# Changing a nanobody against a Pseudomonas DUF3775 domain-containing protein

Target sequence: MTYVLKQLSAAEIRRIGDLSRAMIEDGPSVVRIGELDLDRVFNRTPEEAALADGISALSREKKLELIALTYFGRGDASDEEPEAGIARLRRIFERDSDEEIADKIVGKSPALASYLDNALAKIEA

Starting nanobody, numbered sequentially along the chain: QVQLVESGGGLVQAGGSLRLSCAASGSISNFRAAGWYRQAPGKQRELVAAILRSGETLYADSVKGRFTLSRDNAKNTVYLQMNSLKPEDTAVYYCNVQGVKQYWGQGTQVTVSS

The two are predicted to dock like this:
Amino acid sequence: MTYVLKQLSAAEIRRIGDLSRAMIEDGPSVVRIGELDLDRVFNRTPEEAALADGISALSREKKLELIALTYFGRGDASDEEPEAGIARLRRIFERDSDEEIADKIVGKSPALASYLDNALAKIEA
Amino acid sequence: QVQLVESGGGLVQAGGSLRLSCAASGSISNFRAAGWYRQAPGKQRELVAAILRSGETLYADSVKGRFTLSRDNAKNTVYLQMNSLKPEDTAVYYCNVQGVKQYWGQGTQVTVSS
């Protein structure tokens, strides 16, 4: 193993992946339109709310580790040692606000679960 | 903090055109949805147009065919091209994005004179 989790547990990461999967399985991407139906575009489903609220509730240090692991699992450090790569990825987001970090993580849906699975597999191998 | 900066409102004669812009401080491709609401005096705020994360656009029936919503992810900007403007389009137009919470602009006035 070449990276040890510093803030998050593997269980927390898996829970976030599960929340992201639950969003995808419900999968409505388009709301059919009357005037009232347009307002429903901006109402989150319970699954969307659970993911967004779950990520928002994390401490800043947990958010920074999570976003670094998300991009690591996407492959953004494939040519780096895991510890160095994850540290570099974390530094990219250190200027972002907590809300900006959370928005970026949620914005990786629907692929977020896949990226987190990849990250865990790499650090557990 | 996500900040939204609106521009492009103003006074225009009926039949004219305006282009509204909404520049976001964060990446707009991360948001579930982005778009424009409007509120005329004495009326409820209504959704005018939205673009979903997928890129799909939605329009209120009252503006369909006249307004075009577009997104420039590189500039983190959402645009509303408003053509064939009518006096009933007069309202304060608000940019809205849905991230981990809803983010609103301060509004820009559009006034269409007859």

All structures and outcomes here come from computational prediction rather than measurement, and real binding may differ.

## Round 1: V100G and Y103T

If V100G and Y103T go ahead, the starting design, which serves as the reference, is predicted to remain by far the better binder. In its CDR3, Val100 rests against target Ala102 and Asp103 and hydrogen-bonds to Asp103 through its backbone, while Tyr103 bonds to the same aspartate. The changed binder cannot be placed reliably on the target. Shrinking both side chains probably removes an anchor, though their separate effects are unknown.

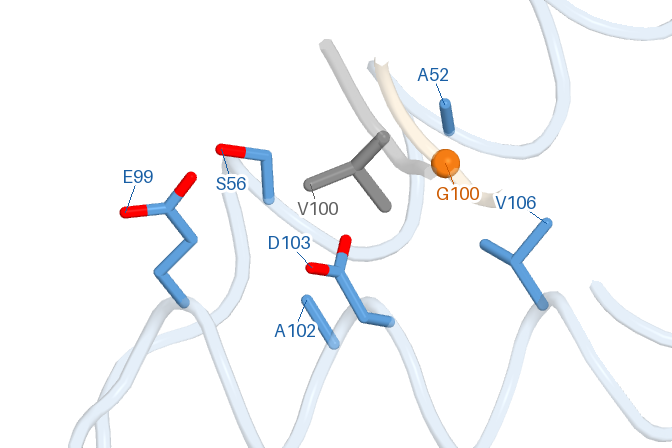
V100G beside target Ala102, Asp103 and Val106, with the old side chain gray, the new one orange and target residues blue. Throughout, dashed lines are the polar contacts of just the one model drawn; the description keeps to bonds found in a majority of the models.

## Round 2: A33V and Q98L

For the binder carrying A33V and Q98L, predicted association is favored over the reference. In CDR1, Ala33 touches target Phe42, whereas Val33 also reaches Val41. In CDR3, Leu98 gives up the glutamine's hydrogen bond to the Phe42 backbone but keeps contact with that residue and adds target Arg44. Fuller nonpolar coverage of this hydrophobic patch plausibly explains the gain. The pair enters the reference together.

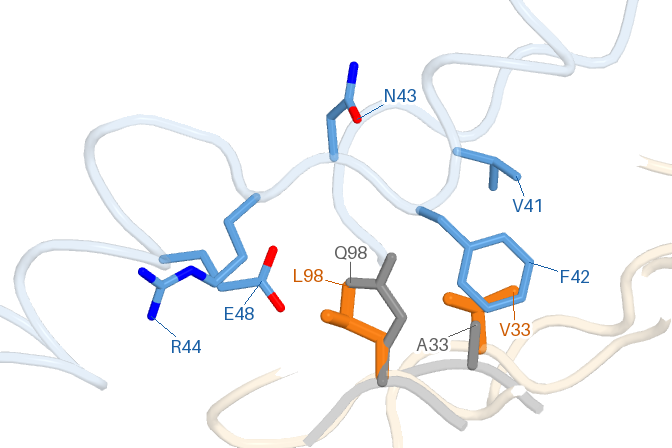
A33V and Q98L around target Val41, Phe42 and Arg44.

## Round 3: N96K

The N96K change increases the binder's predicted affinity. Both side chains at this CDR3 position lie against target Phe42. Elsewhere, framework Tyr37 gains contact with target Asp39, and binder Gln102 loses contact with Phe42. Lysine's long hydrocarbon stem may cover the ring better, and its charge may suit the acidic target, although no salt bridge appears. Lys96 joins the reference.

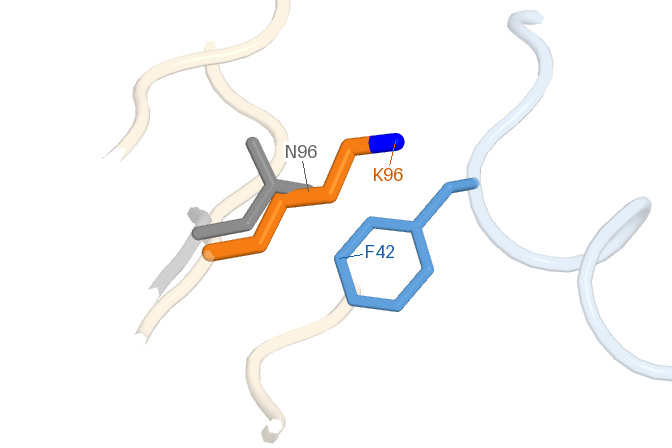
N96K next to target Phe42.

## Round 4: N30H and G99Q

Computed affinity following N30H and G99Q turns out much lower. Asn30 in CDR1 contacts target Gly107, while histidine only grazes Ser109 and Pro110. In CDR3, Gly99 makes little contact, and its replacement hydrogen-bonds to the Gly107 backbone. Meanwhile, binder Leu98 loses target Arg44 and Val100 loses Ala102. The added bulk seems to disturb how CDR3 sits, outweighing the new bond.

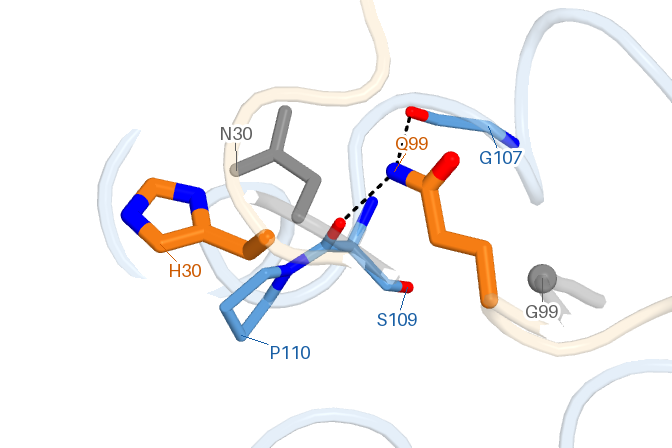
N30H and G99Q near target Gly107, Ser109 and Pro110, with the old binder overlaid on the new pose.

## Round 5: R32S and G35I

The prediction for R32S and G35I is that binding is sharply down. Arg32 in CDR1 forms a salt bridge with target Glu48 and hydrogen-bonds to the backbone of Val41 and Asn43. Serine is short and uncharged, and scarcely reaches Glu48. Ile35, also in CDR1, meets target Phe42 more fully than glycine does, but the whole binder shifts. Either the lost polar network or crowding at position 35 could be responsible.

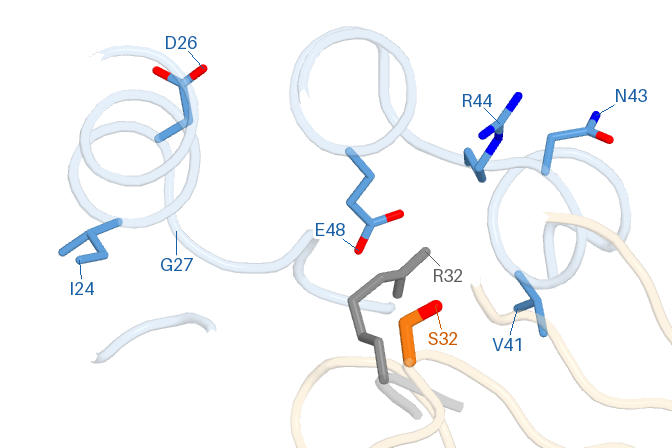
R32S among target Val41, Asn43 and Glu48.

## Round 6: L58R and V97I

If L58R and V97I are made, the binder is expected to bind worse. Leu58 in CDR2 lies against target Val30 and Val41, and arginine trades these nonpolar contacts for a hydrogen bond to the Leu36 backbone. Position 97 in CDR3 only brushes target Phe42 with either residue, while binder Tyr103 loses its packing against Asp103. A charged group probably suits the valine surface poorly, though V97I may contribute.

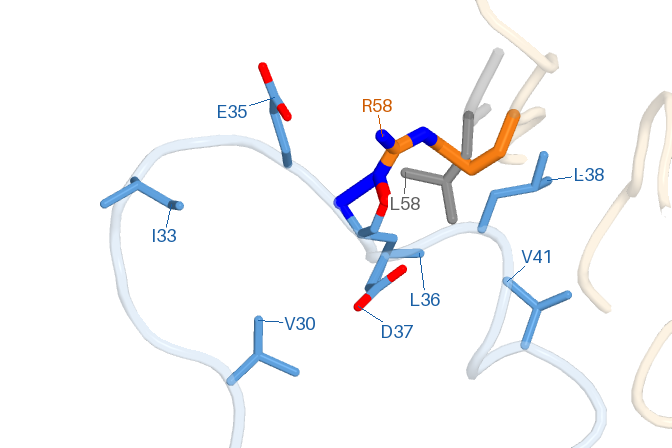
L58R near target Val30, Leu36 and Val41.

## Round 7: E56F and L98F

With E56F and L98F, the reference is predicted to stay much the stronger binder. In CDR2, Glu56 skims target Val30, whereas Phe56 settles against Ile33. Phe98 retains leucine's contacts with target Phe42 and Arg44 and adds Asn43. Binder Tyr37 and Tyr103 lose contact with target Asp39 and Glu99, respectively. These contacts do not readily explain so large a drop, though a rigid ring may fit position 98 poorly.

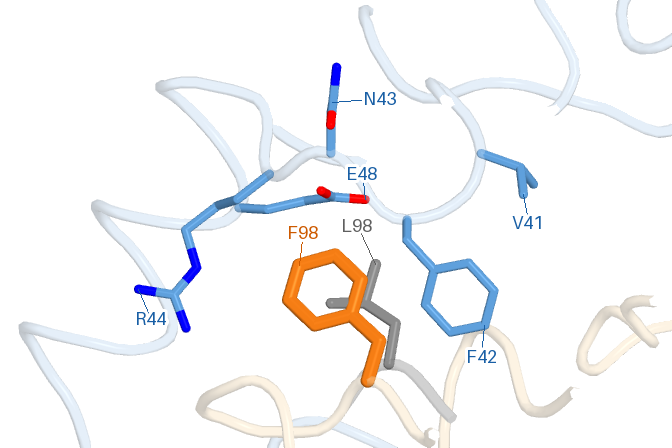
L98F beside target Phe42, Asn43 and Arg44.

## Round 8: G35S and K96G

For the binder carrying G35S and K96G, modelled association is disfavored relative to the reference. Ser35, like glycine, hardly meets target Phe42, and Gly96 gives up most of lysine's contact with it. Binder Gln102 and Trp104 now touch that residue but apparently cannot compensate. This agrees with the benefit of Lys96 in round 3, although serine may share the cost.

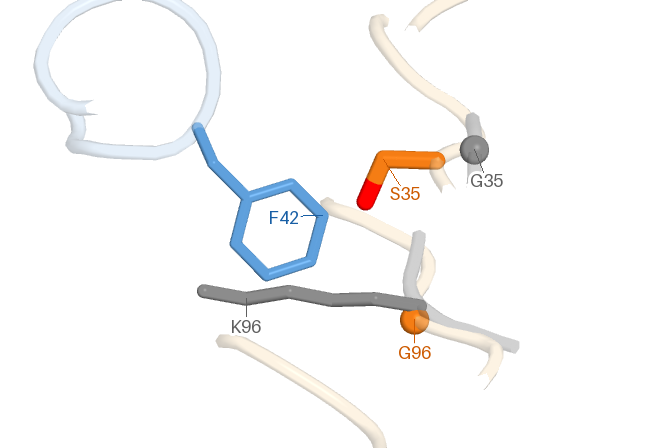
K96G and G35S around target Phe42.

## Round 9: L98G

The L98G change decreases predicted affinity. Glycine has only marginal contact with target Phe42 and none with Arg44, and binder Val33 also loses target Val41. Because the change is made alone, it shows that leucine contributes in the model, probably by filling the space beside Phe42 and Arg44.

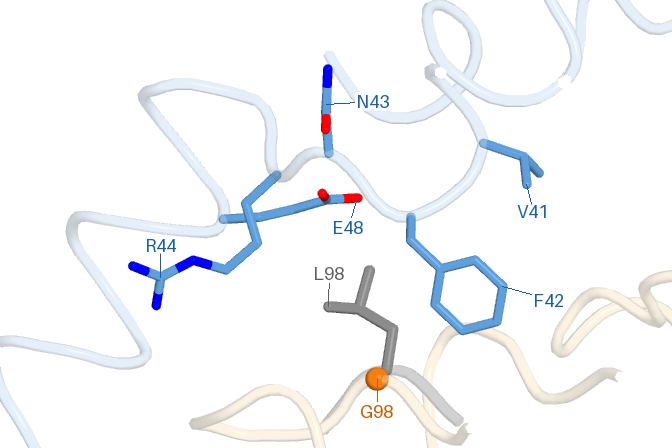
L98G beside target Val41, Phe42 and Arg44.

## Round 10: V100S and K101N

Expected affinity following V100S and K101N comes out lower. Ser100 keeps valine's backbone hydrogen bonds to target Arg44 and Asp103 and adds a side-chain bond to Asp103, but it loses Ala52 and Val106. Next door in CDR3, neutral Asn101 cannot maintain lysine's salt bridge with target Glu99. The new hydrogen bond seems too little to repay the lost nonpolar contact and charge pairing.

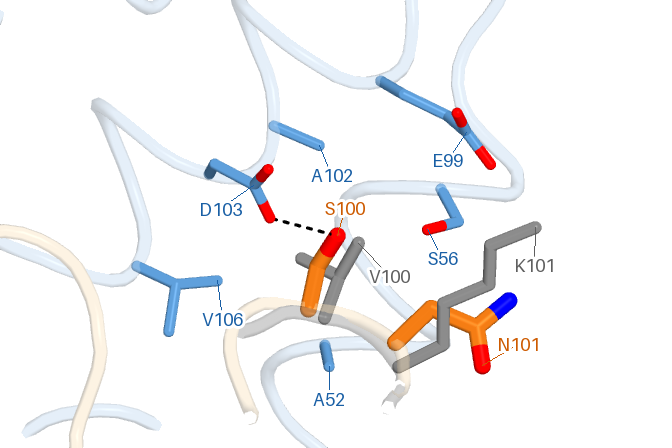
V100S and K101N near target Ala52, Glu99, Asp103 and Val106.

## Round 11: S54T

For S54T, predicted binding is essentially flat. Ser54 in CDR2 hydrogen-bonds to target Asp26, while threonine makes no lasting contact, so that bond appears dispensable. Binder Tyr37 also loses target Asp39, as it does in rounds 5 through 10, which suggests that this loss alone does not explain those declines. The reference keeps serine.

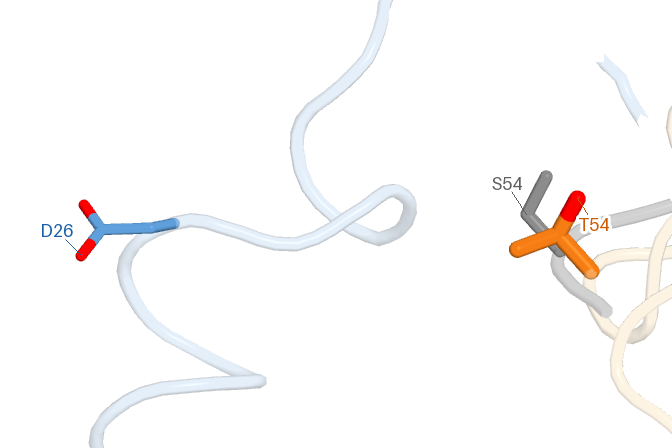
S54T near target Asp26.

## Round 12: L98H

If L98H is made, the binder is predicted to bind far worse. Histidine touches target Phe42 and Arg44 just as leucine does, while binder Tyr37 and Tyr103 lose the same contacts as in round 7. The contacts say little about why histidine fares worse than glycine. A polar, rigid ring may be costly to bury where a flexible aliphatic chain fits.

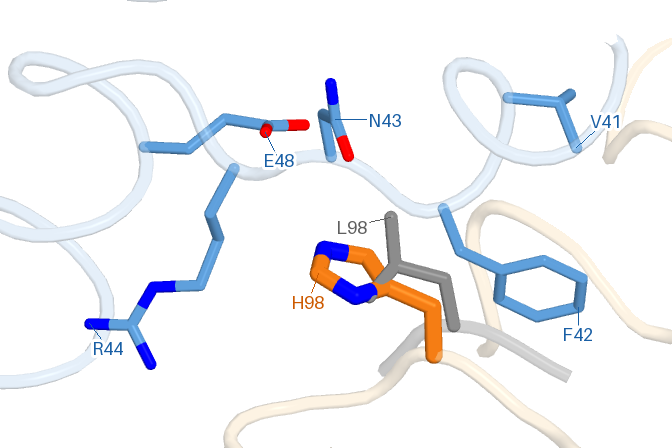
L98H beside target Phe42 and Arg44.

## Round 13: G26Y

If G26Y goes ahead, the reference is expected to be outperformed. Gly26 in CDR1 has no stable contact, whereas tyrosine lies against target Glu100 and Asp103 and hydrogen-bonds to Asp103. Binder Gln1 loses a backbone bond to target Ser97, and binder Arg32 gains contact with Gly27. Tyrosine probably helps by extending the interface with a broad ring and a hydroxyl suited to an acidic surface. Tyr26 joins the reference.

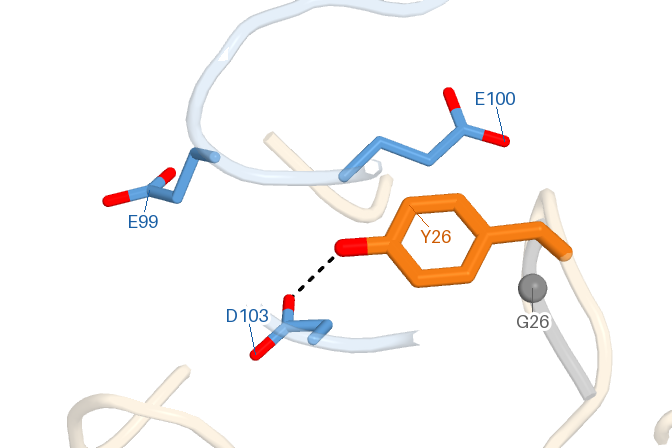
G26Y beside target Glu99, Glu100 and Asp103.

## Round 14: N30T and G35Y

With N30T and G35Y, predicted association is strongly disfavored relative to the reference. Thr30 preserves asparagine's contacts with target Asp103 and Lys104. Tyr35, unlike glycine, reaches target Val41 and hydrogen-bonds to its backbone, while binder Arg32 loses its bonds to the backbone of Val41 and Asp26. The large ring may displace the arginine, although an effect of N30T cannot be excluded.

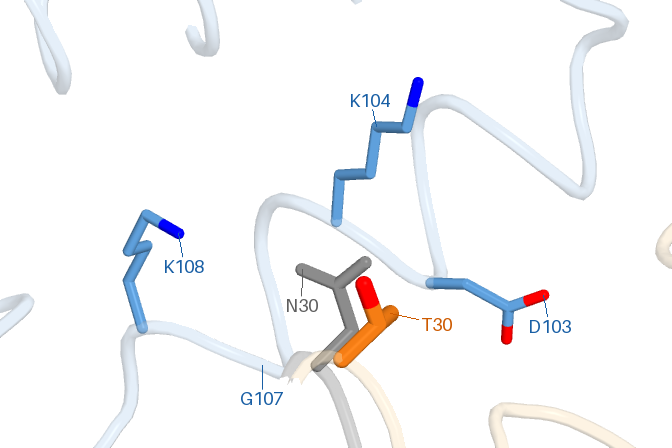
N30T near target Asp103 and Lys104.

## Round 15: S54P and E56R

The S54P and E56R changes leave computed affinity about the same. Proline loses serine's hydrogen bonds to target Asp26. Arg56 removes glutamate's like-charge approach to Asp26 and instead contacts target Val31, bonding to its backbone. Binder Arg32 loses its hold on target Asp26 and Gly27. Gains and losses may cancel, or this edge may matter little. Neither change is kept.

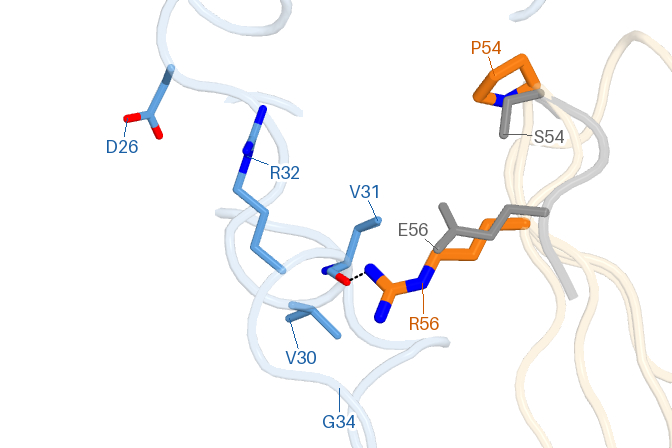
E56R and S54P near target Asp26 and Val31.

## Round 16: L98Y and V100I

Modelled affinity following L98Y and V100I turns out lower. Tyr98 keeps leucine's partners and adds a hydrogen bond to target Arg44, and Ile100 keeps valine's and adds target Ile55. Binder Arg32, however, loses target Asp26 and Gly27. A similar loss is tolerated in round 15, so the contacts leave the decline unexplained. It does fit the poor showing of other rings at position 98.

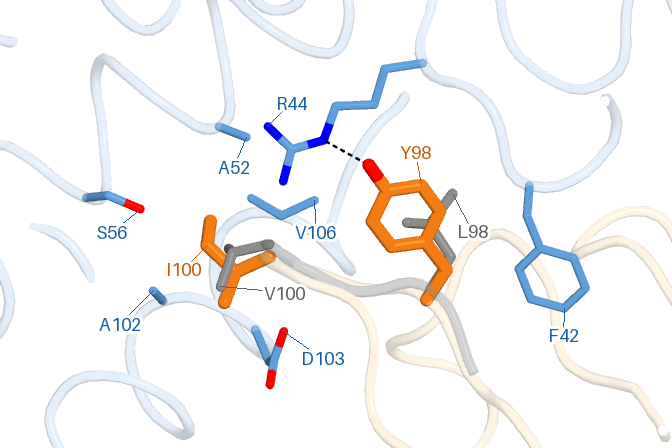
L98Y and V100I among target Phe42, Arg44, Ala52 and Val106.

## Round 17: Y26F and V100S

For Y26F and V100S, predicted binding is steeply down. Phe26 still lies against target Glu100 and Asp103 but lacks the hydroxyl that bonds to Asp103. Ser100 again gains a bond to Asp103 while losing target Ala52 and Val106, and binder Phe31 loses contact with Asp103. Both changes probably loosen the grip on this helix, but their shares cannot be separated.

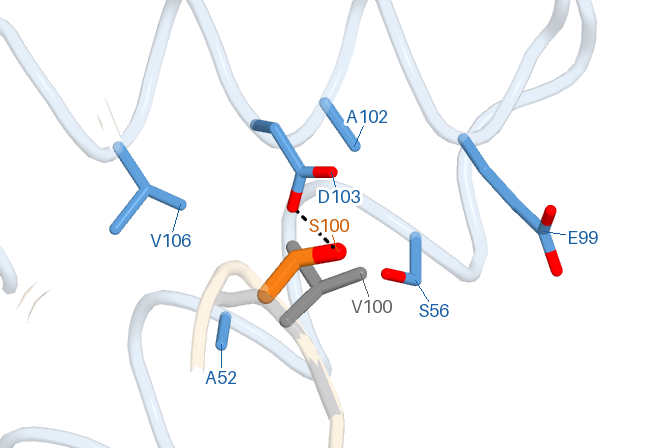
V100S near target Ala52, Asp103 and Val106.

## The resulting design

The best design is the reference from round 13, carrying G26Y, A33V, N96K and Q98L. It is predicted to bind far better than the starting nanobody, with a confidently modelled interface.

Final sequence: QVQLVESGGGLVQAGGSLRLSCAASYSISNFRVAGWYRQAPGKQRELVAAILRSGETLYADSVKGRFTLSRDNAKNTVYLQMNSLKPEDTAVYYCKVLGVKQYWGQGTQVTVSS

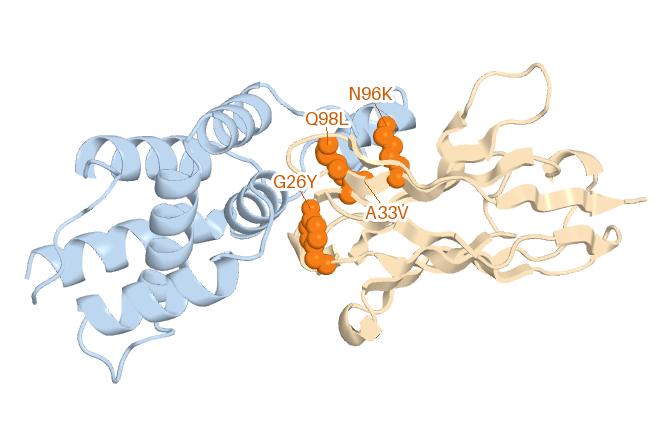
The final complex, with the target pale blue, the binder pale orange and side chains that differ from the start as orange spheres.

## What this target wants from a binder

Around target Val41 and Phe42, the predictions favor close aliphatic coverage from binder Val33, Leu58, Leu98 and the stem of Lys96, supported by framework Tyr37 and Leu47. Leucine is the preferred residue tried at position 98, where glycine and every design with a ring fare worse.

Along the helix bearing target Asp103, they favor Tyr26 and Tyr103, which combine packing with hydrogen bonding, and Val100, which reaches the nonpolar Ala52 and Val106. Binder Arg32 and Lys101 supply positive partners for target Glu48 and Glu99. The case for keeping positions 32, 58, 100, 101 and 103 rests on paired changes and is less certain.

The predictions argue against enlarging binder Gly35 or Gly99 and against replacing Asn30, again on paired evidence, while position 54 appears tolerant. Overall, they favor preserving the fit at these two patches and disfavor giving up nonpolar contact merely to gain a hydrogen bond.